# Interface changes in an antibody Fv against the chemotaxis protein CheW

The target is CheW from a Spirochaetota bacterium, an adaptor that links chemoreceptors to the kinase CheA in bacterial chemotaxis. The sequence shown may be one domain of the protein.

Target sequence: MSQRINSATIEKEENLKQIIGFKIKDEEYGLEILKVNEVIRIKEITKLPKAPDFVKGVINLRGDVIPIIDLREKFGIPGDKYSETKRVIIVEVEGRSMGIIVDSVSHVIRIAESQIDTSPFLGGISKEYISGVIKFDERLIVLLNIDKILTTEEKIEMDKIQYSNTKN

The binder is an antibody Fv made of a heavy (VH) and a light (VL) variable domain. Residues are numbered sequentially along each chain.

Starting design: VH: QVQLVQSGAEVKKPGSSVKVSCKASGGTFIDLAISWVRQAPGQGLEWMGRIAIIYGFTNYAQKFQGRVTITADESTSTAYMELSSLRSEDTAVYYCASSSGDYELGPDPFDIWGQGTMVTVSS VL: DIQMTQSPSSLSASVGDRVTITCRASQGIYSYVAWYQQKPGKAPKLLIYDASKLQTGVPSRFSGSGSGTDFTFTISSLQPEDIATYYCQQSNLQSYTFGGGTKVEIK

Here is the predicted structure of the unmutated complex.
């Protein structure tokens, strides 16, 4: 019998983290729901000719101009296929709003802190933006630290987009 | 255009529970987030919690955590709110509410409201 | 949970008067504020969303402003049909909070 705790087993714990899962290519990632402002269907993205390659462009969200990031390009993940299951996850990082294109979004799961494996060997290649790994049922979910996904220089580039939006 | 129709008024005894239904029509049910808001006689509005149906995400106001359970049944396009361990101060009109926007999960305001369900808790 | 302090709790004004209602959030909430009108026996009606945006079909005498923690709702020229209780509301993904309400009457 497995020693892992799934969401149904741990629903009674008051300190559960809620994780929204999403896929990029064949791998499943997660974010703490507290970092997420919205999940929306993909809309027409307005391209920005001078933006960094990982910036797909911008969308207008209720009058706000939100830059859109493609994690495939940011992380060098191959295979870029259009799909009707694609979504944009709107997050806030250090006072900046941005959207992340993902291939699909899965059900929110509830997990205990103890279910997050933070072993250094799991993150040995690219640790800074990985908070840990979660085993949930038969799924392996890489938990991201959204605050660490962009470098300091990339955050400065994102500020230029946000500064231009707020001056308008 | 989404419409929300709620179940009828109920009279309950203290210590029991109540389950109010909210049937949605005129849209795509799985795309909705259904909130529950109550109003005691002569009092203000009080948000109780919500369910974002497509993602199975539920969250509750701290005051009601542990007493309220919000669920959805996709096959009947119906959301439910169950409040347990009823007390006389739970006497209120209970509304379900949602947004007409295209957002699957977001902080949207409520422009769609059910007609309300009066729940009276008396001995 | 974020608290919304709404004032005043009631007011009386004459037809044609400018009416102002305020809400203060216990922490910054950007512009995620809505304003609702509720008449006795009815569900609330959304008037203003995103602090300042007018809901479709709502008369232009209603307006909202503010950002951060301080928000204002205004009726530029009070009409008899505006007798109601008004509520502010903050929202985020984790919770929604209503203000205590403002009962508006014609004197």
């Amino acid at each position: 019998m497995s020693q892992r705790i799934n969401s149904a087993t741990i629903e009674k714990e008051e300190n559960l983290k809620q994780i929204i899962g999403f896929k990029i290519k064949d791998e499943e990632y997660g974010l703490e729901i507290l970092k997420v402002n919205e999940v929306i269907r993909i809309k027409e993205i307005t391209k920005l000719p001078k933006a960094p390659d990982f910036v797909k462009g911008v969308i207008n969200l209720r009058g706000d101009v939100i830059p859109i990031i493609d994690l495939r390009e940011k992380f060098g993940i191959p295979g870029d296929k259009y799909s009707e299951t694609k979504r944009v996850i709107i997050v806030e990082v250090e006072g900046r709003s941005m959207g992340i294109i993902v291939d699909s979004v899965s059900h929110v799961i509830r997990i205990a802190e103890s279910q997050i494996d933070t072993s250094p060997f799991l993150g040995g290649i690219s640790k800074e933006y990985i908070s840990g790994v979660i085993k949930f049922d038969e799924r392996l979910i890489v938990l991201l630290n959204i605050d660490k996904i962009l470098t300091t220089e990339e955050k400065i580039e994102m500020d230029k987009i946000q500064y231009s939006n707020t001056k308008n | 255009q989404v419409q929300l129709v709620q179940s009828g008024a109920e009279v309950k005894k203290p210590g029991s529970s109540v389950k109010v239904s909210c049937k949605a029509s005129g849209g795509t049910f799985i795309d909705l987030a259904i909130s529950w808001v109550r109003q005691a006689p002569g009092q203000g509005l009080e948000w109780m919690g919500r369910i974002a149906i497509i993602y199975g995400f539920t969250n509750y106001a701290q005051k009601f955590q542990g007493r309220v359970t919000i669920t959805a049944d996709e096959s009947t396009s119906t959301a439910y709110m169950e409040l347990s361990s009823l007390r006389s101060e739970d006497t209120a009109v209970y509304y379900c509410a949602s947004s007409s926007g295209d957002y699957e999960l977001g902080p949207d305001p409520f422009d769609i409201w059910g007609q309300g369900t009066m729940v009276t808790v008396s001995s | 949970d974020i608290q919304m302090t709404q004032s005043p709790s009631s007011l009386s004004a004459s037809v044609g008067d400018r009416v102002t209602i305020t809400c203060r959030a216990s922490q910054g909430i950007y512009s995620y504020v809505a304003w609702y009108q509720q008449k006795p026996g009815k569900a609330p009606k959304l008037l203003i969303y995103d602090a300042s945006k007018l809901q479709t079909g709502v008369p232009s005498r209603f307006s909202g402003s503010g950002s951060g923690t301080d928000f204002t709702f205004t009726i530029s020229s009070l009409q008899p049909e505006d007798i109601a209780t008004y509520y502010c509301q903050q929202s985020n993904l984790q919770s929604y909070t209503f203000g205590g309400g403002t009962k508006v009457e014609i004197k």

The site centres on a CheW strand that includes Asn37, Glu38, Val39 and Ile40. Apolar residues such as Ile33, Val105 and Val108 lie near it, as do the basic residues Arg41, Arg62 and Arg87. In the starting design, VH CDR-H3 runs along the strand: Glu104 and Leu105 both hydrogen-bond to Val39 through their backbones. CDR-H2 covers the Val105 to Val108 loop, and VL reaches Arg62, Glu92 and the Ile33 to Asn37 stretch.

Structures and outcomes alike are computed: each verdict condenses how a structure prediction model sees the interface, and none is a laboratory result. Every variant is compared with the parent sequence, the best design so far.

## 1. VH positions 31, 103 and 105 with VL position 32

This variant combines four swaps: in VH, methionine in place of Asp31, phenylalanine in place of Tyr103 and tyrosine in place of Leu105; in VL, leucine in place of Tyr32. Predicted affinity decreases sharply, and the parent sequence stays. In the parent, VH Asp31 forms a salt bridge with CheW Arg41, Tyr103 contacts Ile40, Leu61 and Arg62 and hydrogen-bonds to Arg62, and Leu105 covers Val39. VL Tyr32 has only marginal contact with Glu38 and Arg62. The variant yields no reliable arrangement, so its own contacts cannot be read. Methionine carries no charge to pair with Arg41, which may contribute, but the four swaps cannot be separated.

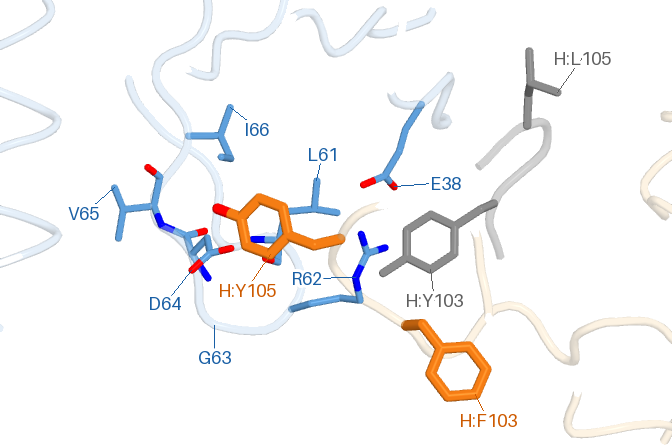
Close-up of phenylalanine in place of VH Tyr103 and tyrosine in place of VH Leu105, the variant laid onto the earlier design's pose, near CheW Glu38, Leu61 and Arg62; old side chains are gray, new ones orange and target residues blue. The close-ups each come from a single predicted structure, whose polar contacts are dashed; the text follows the consensus of the predictions, so the two can differ.

## 2. VH positions 103 and 105

Two CDR-H3 swaps come together here: valine in place of VH Tyr103 and histidine in place of VH Leu105. Predicted binding is greatly reduced, and the parent sequence is kept. The parent's Tyr103 reaches Ile40, Leu61 and Arg62 on CheW, while Leu105 packs against Val39. Once again the model settles on no dependable placement. Histidine is more polar than leucine and so probably a poorer partner for Val39, though the valine swap may matter as much.

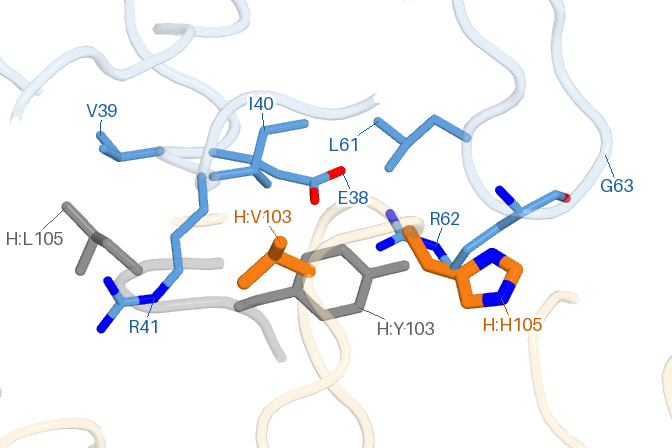
Close-up of valine in place of VH Tyr103 and histidine in place of VH Leu105, the variant laid onto the earlier design's pose, near CheW Val39, Ile40 and Arg62.

## 3. VH positions 55 and 56

In CDR-H2, isoleucine in place of VH Tyr55 is paired with serine in place of VH Gly56. Predicted affinity increases, and this variant becomes the parent sequence. Tyr55 packs on CheW Val39 and Val105; Ile55 keeps Val105, gives up Val39 and adds Ile20 and Val108, with its backbone hydrogen bond to Val108 intact. Gly56 loses its backbone hydrogen bond to His107, but Ser56 packs against that residue. Elsewhere, VH Asp31 gains a salt bridge with Arg87, while VH Glu104 loses its salt bridge with Arg41. A compact apolar side chain plausibly suits the Ile20, Val105 and Val108 patch, although the serine's share is unknown.

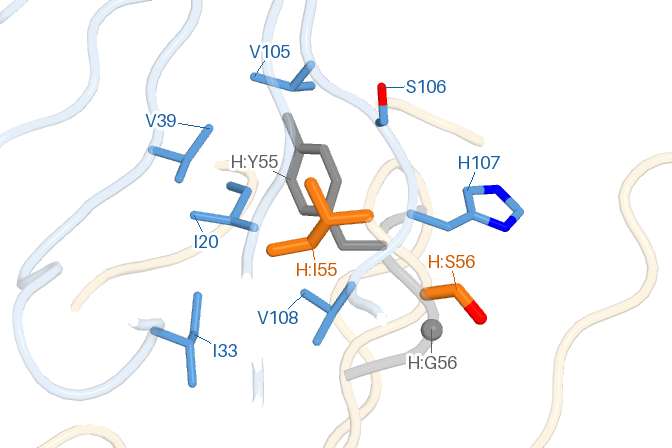
Close-up of isoleucine in place of VH Tyr55 and serine in place of VH Gly56, near CheW Ile20, Val105, His107 and Val108.

## 4. VH positions 56, 105 and 106 with VL position 50

The next variant places asparagine in place of VH Ser56, serine in place of VH Leu105, serine in place of VH Gly106 and phenylalanine in place of VL Asp50. The result is a large drop in predicted affinity, so the parent sequence does not change. Asn56 still packs on CheW His107. Ser105, however, loses both the backbone hydrogen bond and the packing that Leu105 makes with Val39, and VL Phe50 has only marginal contact with Arg62, where Asp50 packs. Ser106 also ends up at the edge of Arg62, away from Asn37 and Glu38. The whole pose shifts, and VH Tyr103 loses Glu38, Ile40 and Leu61. Small, polar serine is probably a weak substitute for leucine beside Val39, but the swaps are not isolated.

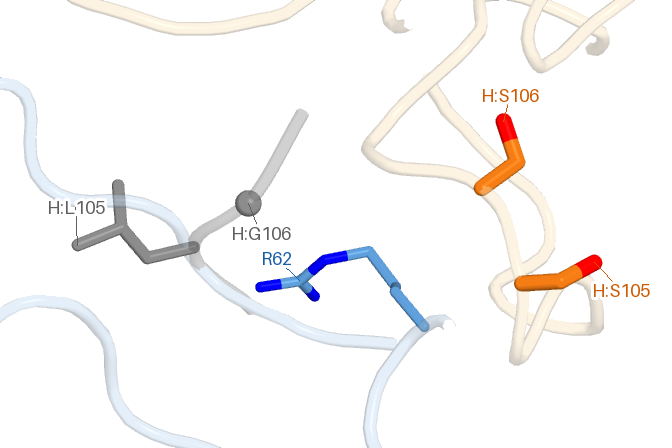
Close-up of serine in place of VH Leu105 and serine in place of VH Gly106, the old binder laid onto the new pose, near CheW Arg62.

## 5. VH positions 31, 104 and 108 with VL position 29

Here glycine in place of VH Asp31, threonine in place of VH Glu104 and proline in place of VH Asp108 are joined by lysine in place of VL Ile29. Predicted binding is reduced by a wide margin, and the parent sequence stands. In that parent, Asp31 forms salt bridges with CheW Arg41 and Arg87. Glu104 pairs with Arg87, and its side chain hydrogen-bonds to the backbone of Arg41. Asp108 and VL Ile29 have no steady contact. No trustworthy pose emerges for the variant. Removing two acids that face arginines at once may be costly, but the contribution of each swap stays open.

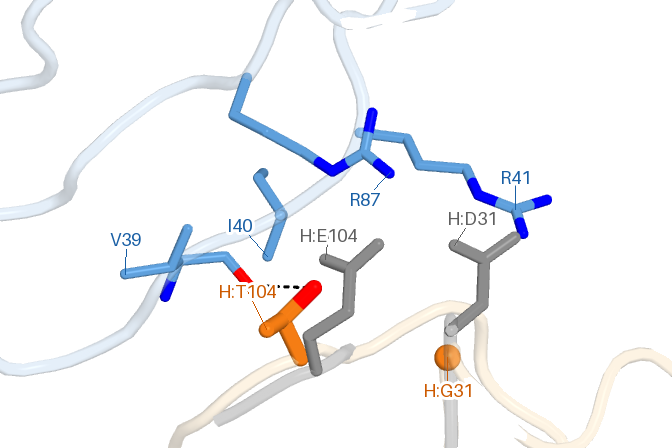
Close-up of threonine in place of VH Glu104 and glycine in place of VH Asp31, near CheW Val39, Ile40, Arg41 and Arg87.

## 6. VH positions 100, 104 and 106 with VL position 31

This variant carries glutamine in place of VH Ser100, leucine in place of VH Glu104, serine in place of VH Gly106 and asparagine in place of VL Ser31. Predicted binding is essentially unchanged, and the swaps are not carried forward. Leu104 keeps the backbone hydrogen bond to CheW Val39 but trades the Arg87 salt bridge for packing on Val39, Ile40 and Arg87. Ser106 now packs on Glu38, while positions 100 and VL 31 remain without steady contact. The pose shifts: VH Asp108 gains a salt bridge with Arg62, and VH Tyr103 loses its hydrogen bond there. Apolar contact seems able to offset the lost charge pairing, within this group of swaps.

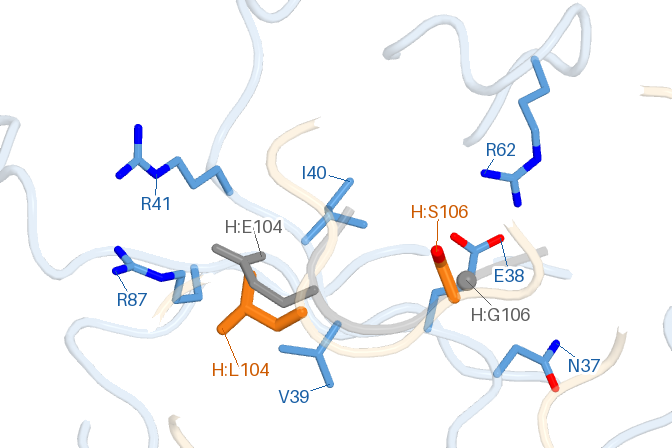
Close-up of leucine in place of VH Glu104 and serine in place of VH Gly106, near CheW Glu38, Val39, Ile40 and Arg87.

## 7. VL position 32

A single swap puts serine in place of VL Tyr32. Predicted affinity decreases, and the parent sequence is retained. Both the tyrosine and the serine have only slight contact with CheW Arg62. Around them, VH Glu104 gains a salt bridge with Arg41 and VL Leu93 packs on Asn37, while VH Tyr103 loses Glu38. These contacts do not explain the decline.

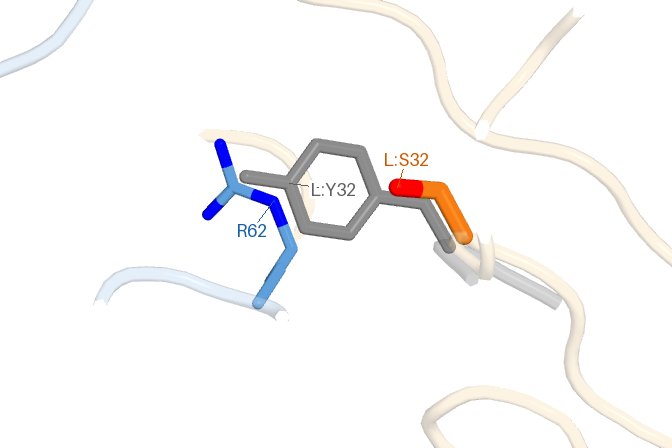
Close-up of serine in place of VL Tyr32, the old binder laid onto the new pose, near CheW Arg62.

## 8. VH position 106

The only swap is lysine in place of VH Gly106. Predicted binding is strongly reduced, leaving the parent sequence as it was. Gly106 sits at the margin of CheW Asn37 and Glu38, and with lysine the model finds no reliable arrangement. Since lysine's positive charge should not be repelled by Glu38, its much greater bulk is the likelier problem.

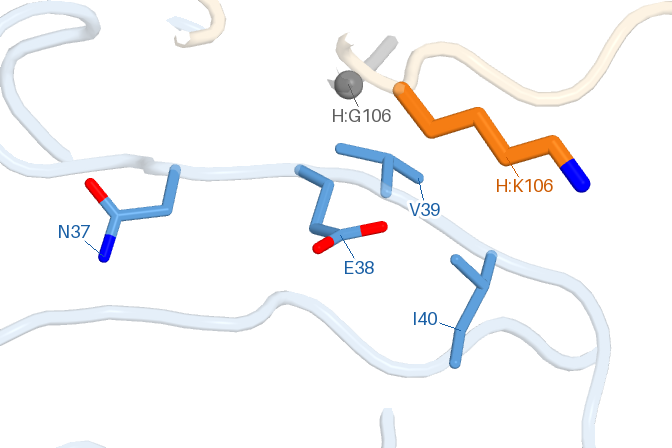
Close-up of lysine in place of VH Gly106, near CheW Asn37, Glu38, Val39 and Ile40.

## 9. VH position 104

Isoleucine in place of VH Glu104 is tested alone. Predicted binding is improved, and the variant becomes the parent sequence. Glu104's salt bridge with CheW Arg87 and its side-chain hydrogen bond to the backbone of Arg41 disappear. Ile104 keeps the backbone hydrogen bond to Val39 and packs across Val39, Ile40, Arg41 and Arg87. An apolar side chain appears to suit the valine and isoleucine here better than a charged one.

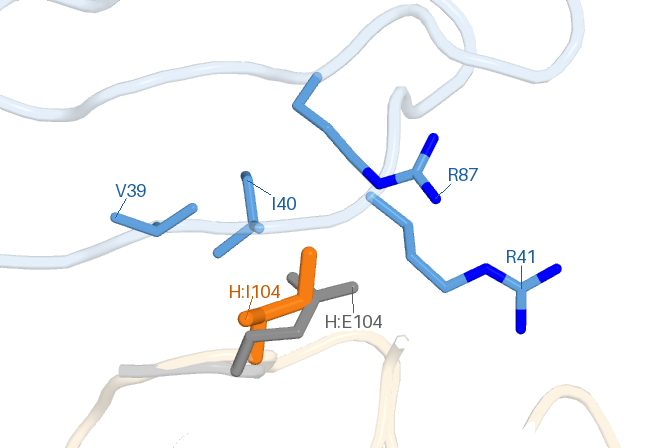
Close-up of isoleucine in place of VH Glu104, near CheW Val39, Ile40, Arg41 and Arg87.

## 10. VH positions 103 and 105 with VL positions 93 and 95

Four swaps arrive together: glycine in place of VH Tyr103, methionine in place of VH Leu105, lysine in place of VL Leu93 and leucine in place of VL Ser95. Predicted affinity increases, and all four are carried into the new parent sequence. Gly103 surrenders Tyr103's contacts with CheW Ile40 and Leu61 and its hydrogen bond to Arg62. Met105 keeps the backbone hydrogen bond to Val39 and widens Leu105's packing from Val39 alone to Ile33, Val36, Glu38 and Val39. VL Lys93 loses Leu93's contact with Asn37, and Leu95, like Ser95, has no steady contact. Methionine's long apolar side chain may account for part of the gain, but no single swap can be credited.

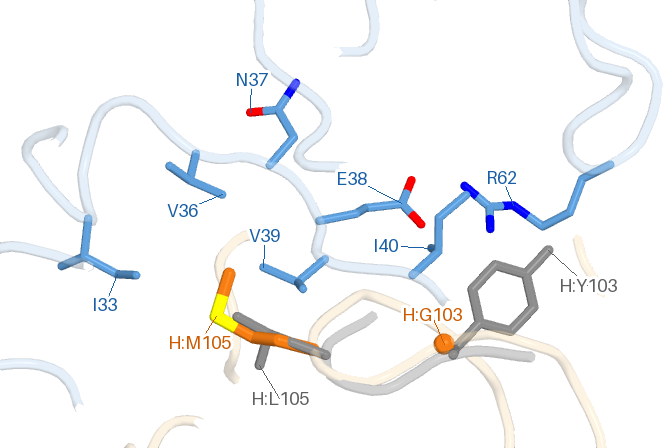
Close-up of methionine in place of VH Leu105 and glycine in place of VH Tyr103, near CheW Ile33, Val36, Glu38 and Val39.

## 11. VH positions 57, 103 and 104 with VL position 32

This variant sets tyrosine in place of VH Phe57, tyrosine in place of VH Gly103, threonine in place of VH Ile104 and arginine in place of VL Tyr32. Predicted binding is reduced, and the parent sequence remains. Tyr57 preserves Phe57's packing on CheW Ile33 and Val108, and Tyr103 regains Ile40, Leu61 and the Arg62 hydrogen bond. Thr104 holds on to Val39 but loses Ile40, Arg41 and Arg87, and VL Arg32 loses its predecessor's marginal contacts. Threonine is more polar than isoleucine, which may explain part of the loss.

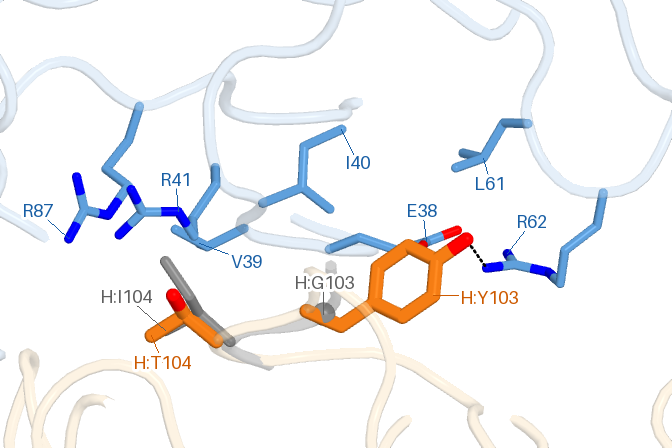
Close-up of threonine in place of VH Ile104 and tyrosine in place of VH Gly103, near CheW Val39, Ile40, Arg62 and Arg87.

## 12. VL positions 29 and 30

In CDR-L1, tyrosine in place of VL Ile29 accompanies asparagine in place of VL Tyr30. Predicted binding is unchanged, and the parent sequence is kept. Tyr30 packs on CheW Lys167 and Asn168, and Ile29 lies at the edge of Asn168; both contacts vanish in the variant. This suggests that they add little to predicted affinity.

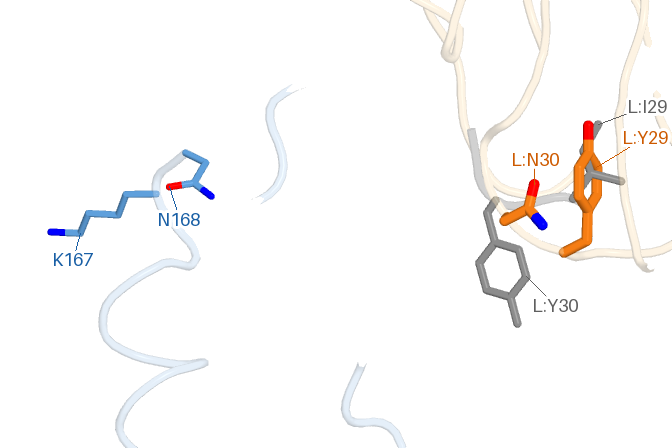
Close-up of asparagine in place of VL Tyr30 and tyrosine in place of VL Ile29, near CheW Lys167 and Asn168.

## 13. VH positions 55 and 100

Threonine in place of VH Ile55 is combined with arginine in place of VH Ser100. Predicted affinity decreases, so neither swap is adopted. Thr55 retains the backbone hydrogen bond to CheW Val108 and the packing on Ile20, but loses packing on Val105 and Val108. Arg100, like Ser100, only skirts Arg41. The pose also moves, breaking the salt bridges of VH Asp102 with Lys43 and VH Asp108 with Arg62. Threonine's greater polarity may suit this apolar patch less well, though the arginine's effect is not separated.

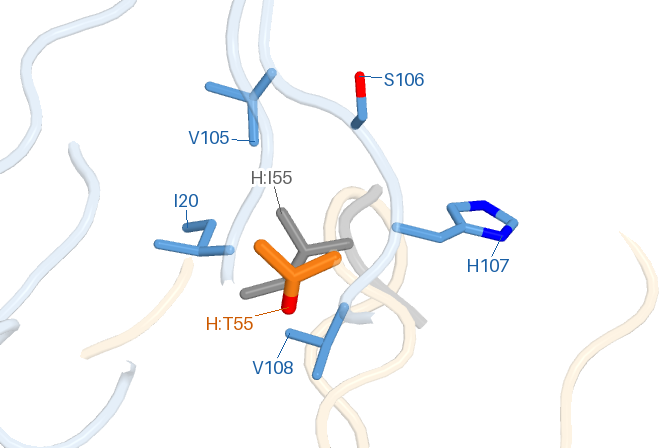
Close-up of threonine in place of VH Ile55, near CheW Ile20, Val105 and Val108.

## 14. VH position 54

One swap is made, aspartate in place of VH Ile54. Predicted binding is reduced, and the parent sequence stays in place. Ile54 packs on CheW Val105; Asp54 gives up that contact and forms a salt bridge with Arg87. The new charge pair apparently does not repay the lost apolar contact.

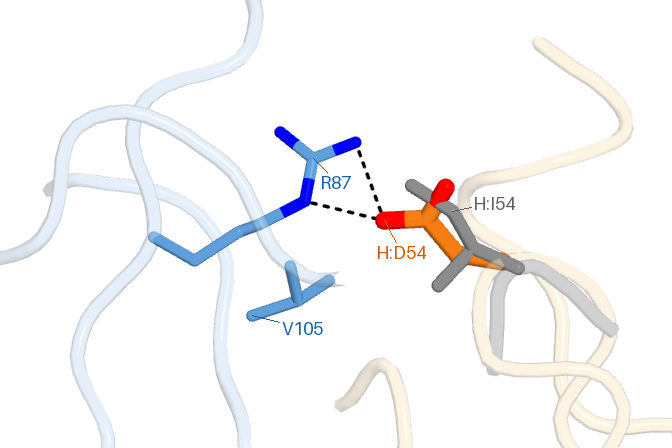
Close-up of aspartate in place of VH Ile54, near CheW Arg87 and Val105.

## The final design

The best design overall is the variant from section 10, which also carries the swaps from sections 3 and 9. Its predicted affinity is far above that of the starting design, and its modelled interface is confident.

Final design: VH: QVQLVQSGAEVKKPGSSVKVSCKASGGTFIDLAISWVRQAPGQGLEWMGRIAIIISFTNYAQKFQGRVTITADESTSTAYMELSSLRSEDTAVYYCASSSGDGIMGPDPFDIWGQGTMVTVSS VL: DIQMTQSPSSLSASVGDRVTITCRASQGIYSYVAWYQQKPGKAPKLLIYDASKLQTGVPSRFSGSGSGTDFTFTISSLQPEDIATYYCQQSNKQLYTFGGGTKVEIK

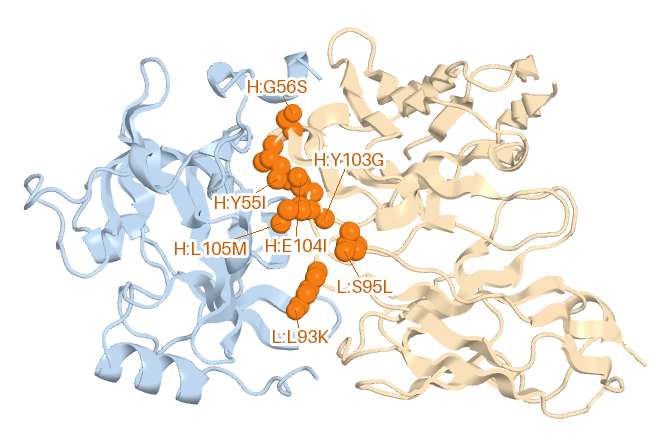
The whole final complex, with the target pale blue, the binder pale orange and the side chains that differ from the start shown as orange spheres.

## What this target wants from a binder

The predictions favor an apolar VH ridge against CheW. At VH 104, isoleucine beats glutamate when tested alone, and threonine appears only in weaker combinations. At VH 105, long apolar side chains look best: methionine and leucine both serve, while tyrosine, histidine and serine occur only in groups that fare far worse. Isoleucine is favored at VH 54, where aspartate alone is worse, and at VH 55, where the evidence comes from paired swaps.

Acids are best kept where they meet basic residues. VH Asp31 faces Arg41 and Arg87, and both of its replacements sit in much weaker combinations. VH Asp102 and Asp108 pair with Arg41, Lys43 and Arg62 in the final model, but neither is tested alone.

VH 106 should stay small: lysine is strongly disfavored, and serine's effect is unresolved. VL Tyr32 is worth keeping, although its contacts do not show why. VL 29 and 30 look tolerant. VH 103 remains open, since glycine and tyrosine each appear in both stronger and weaker company or are never tested alone.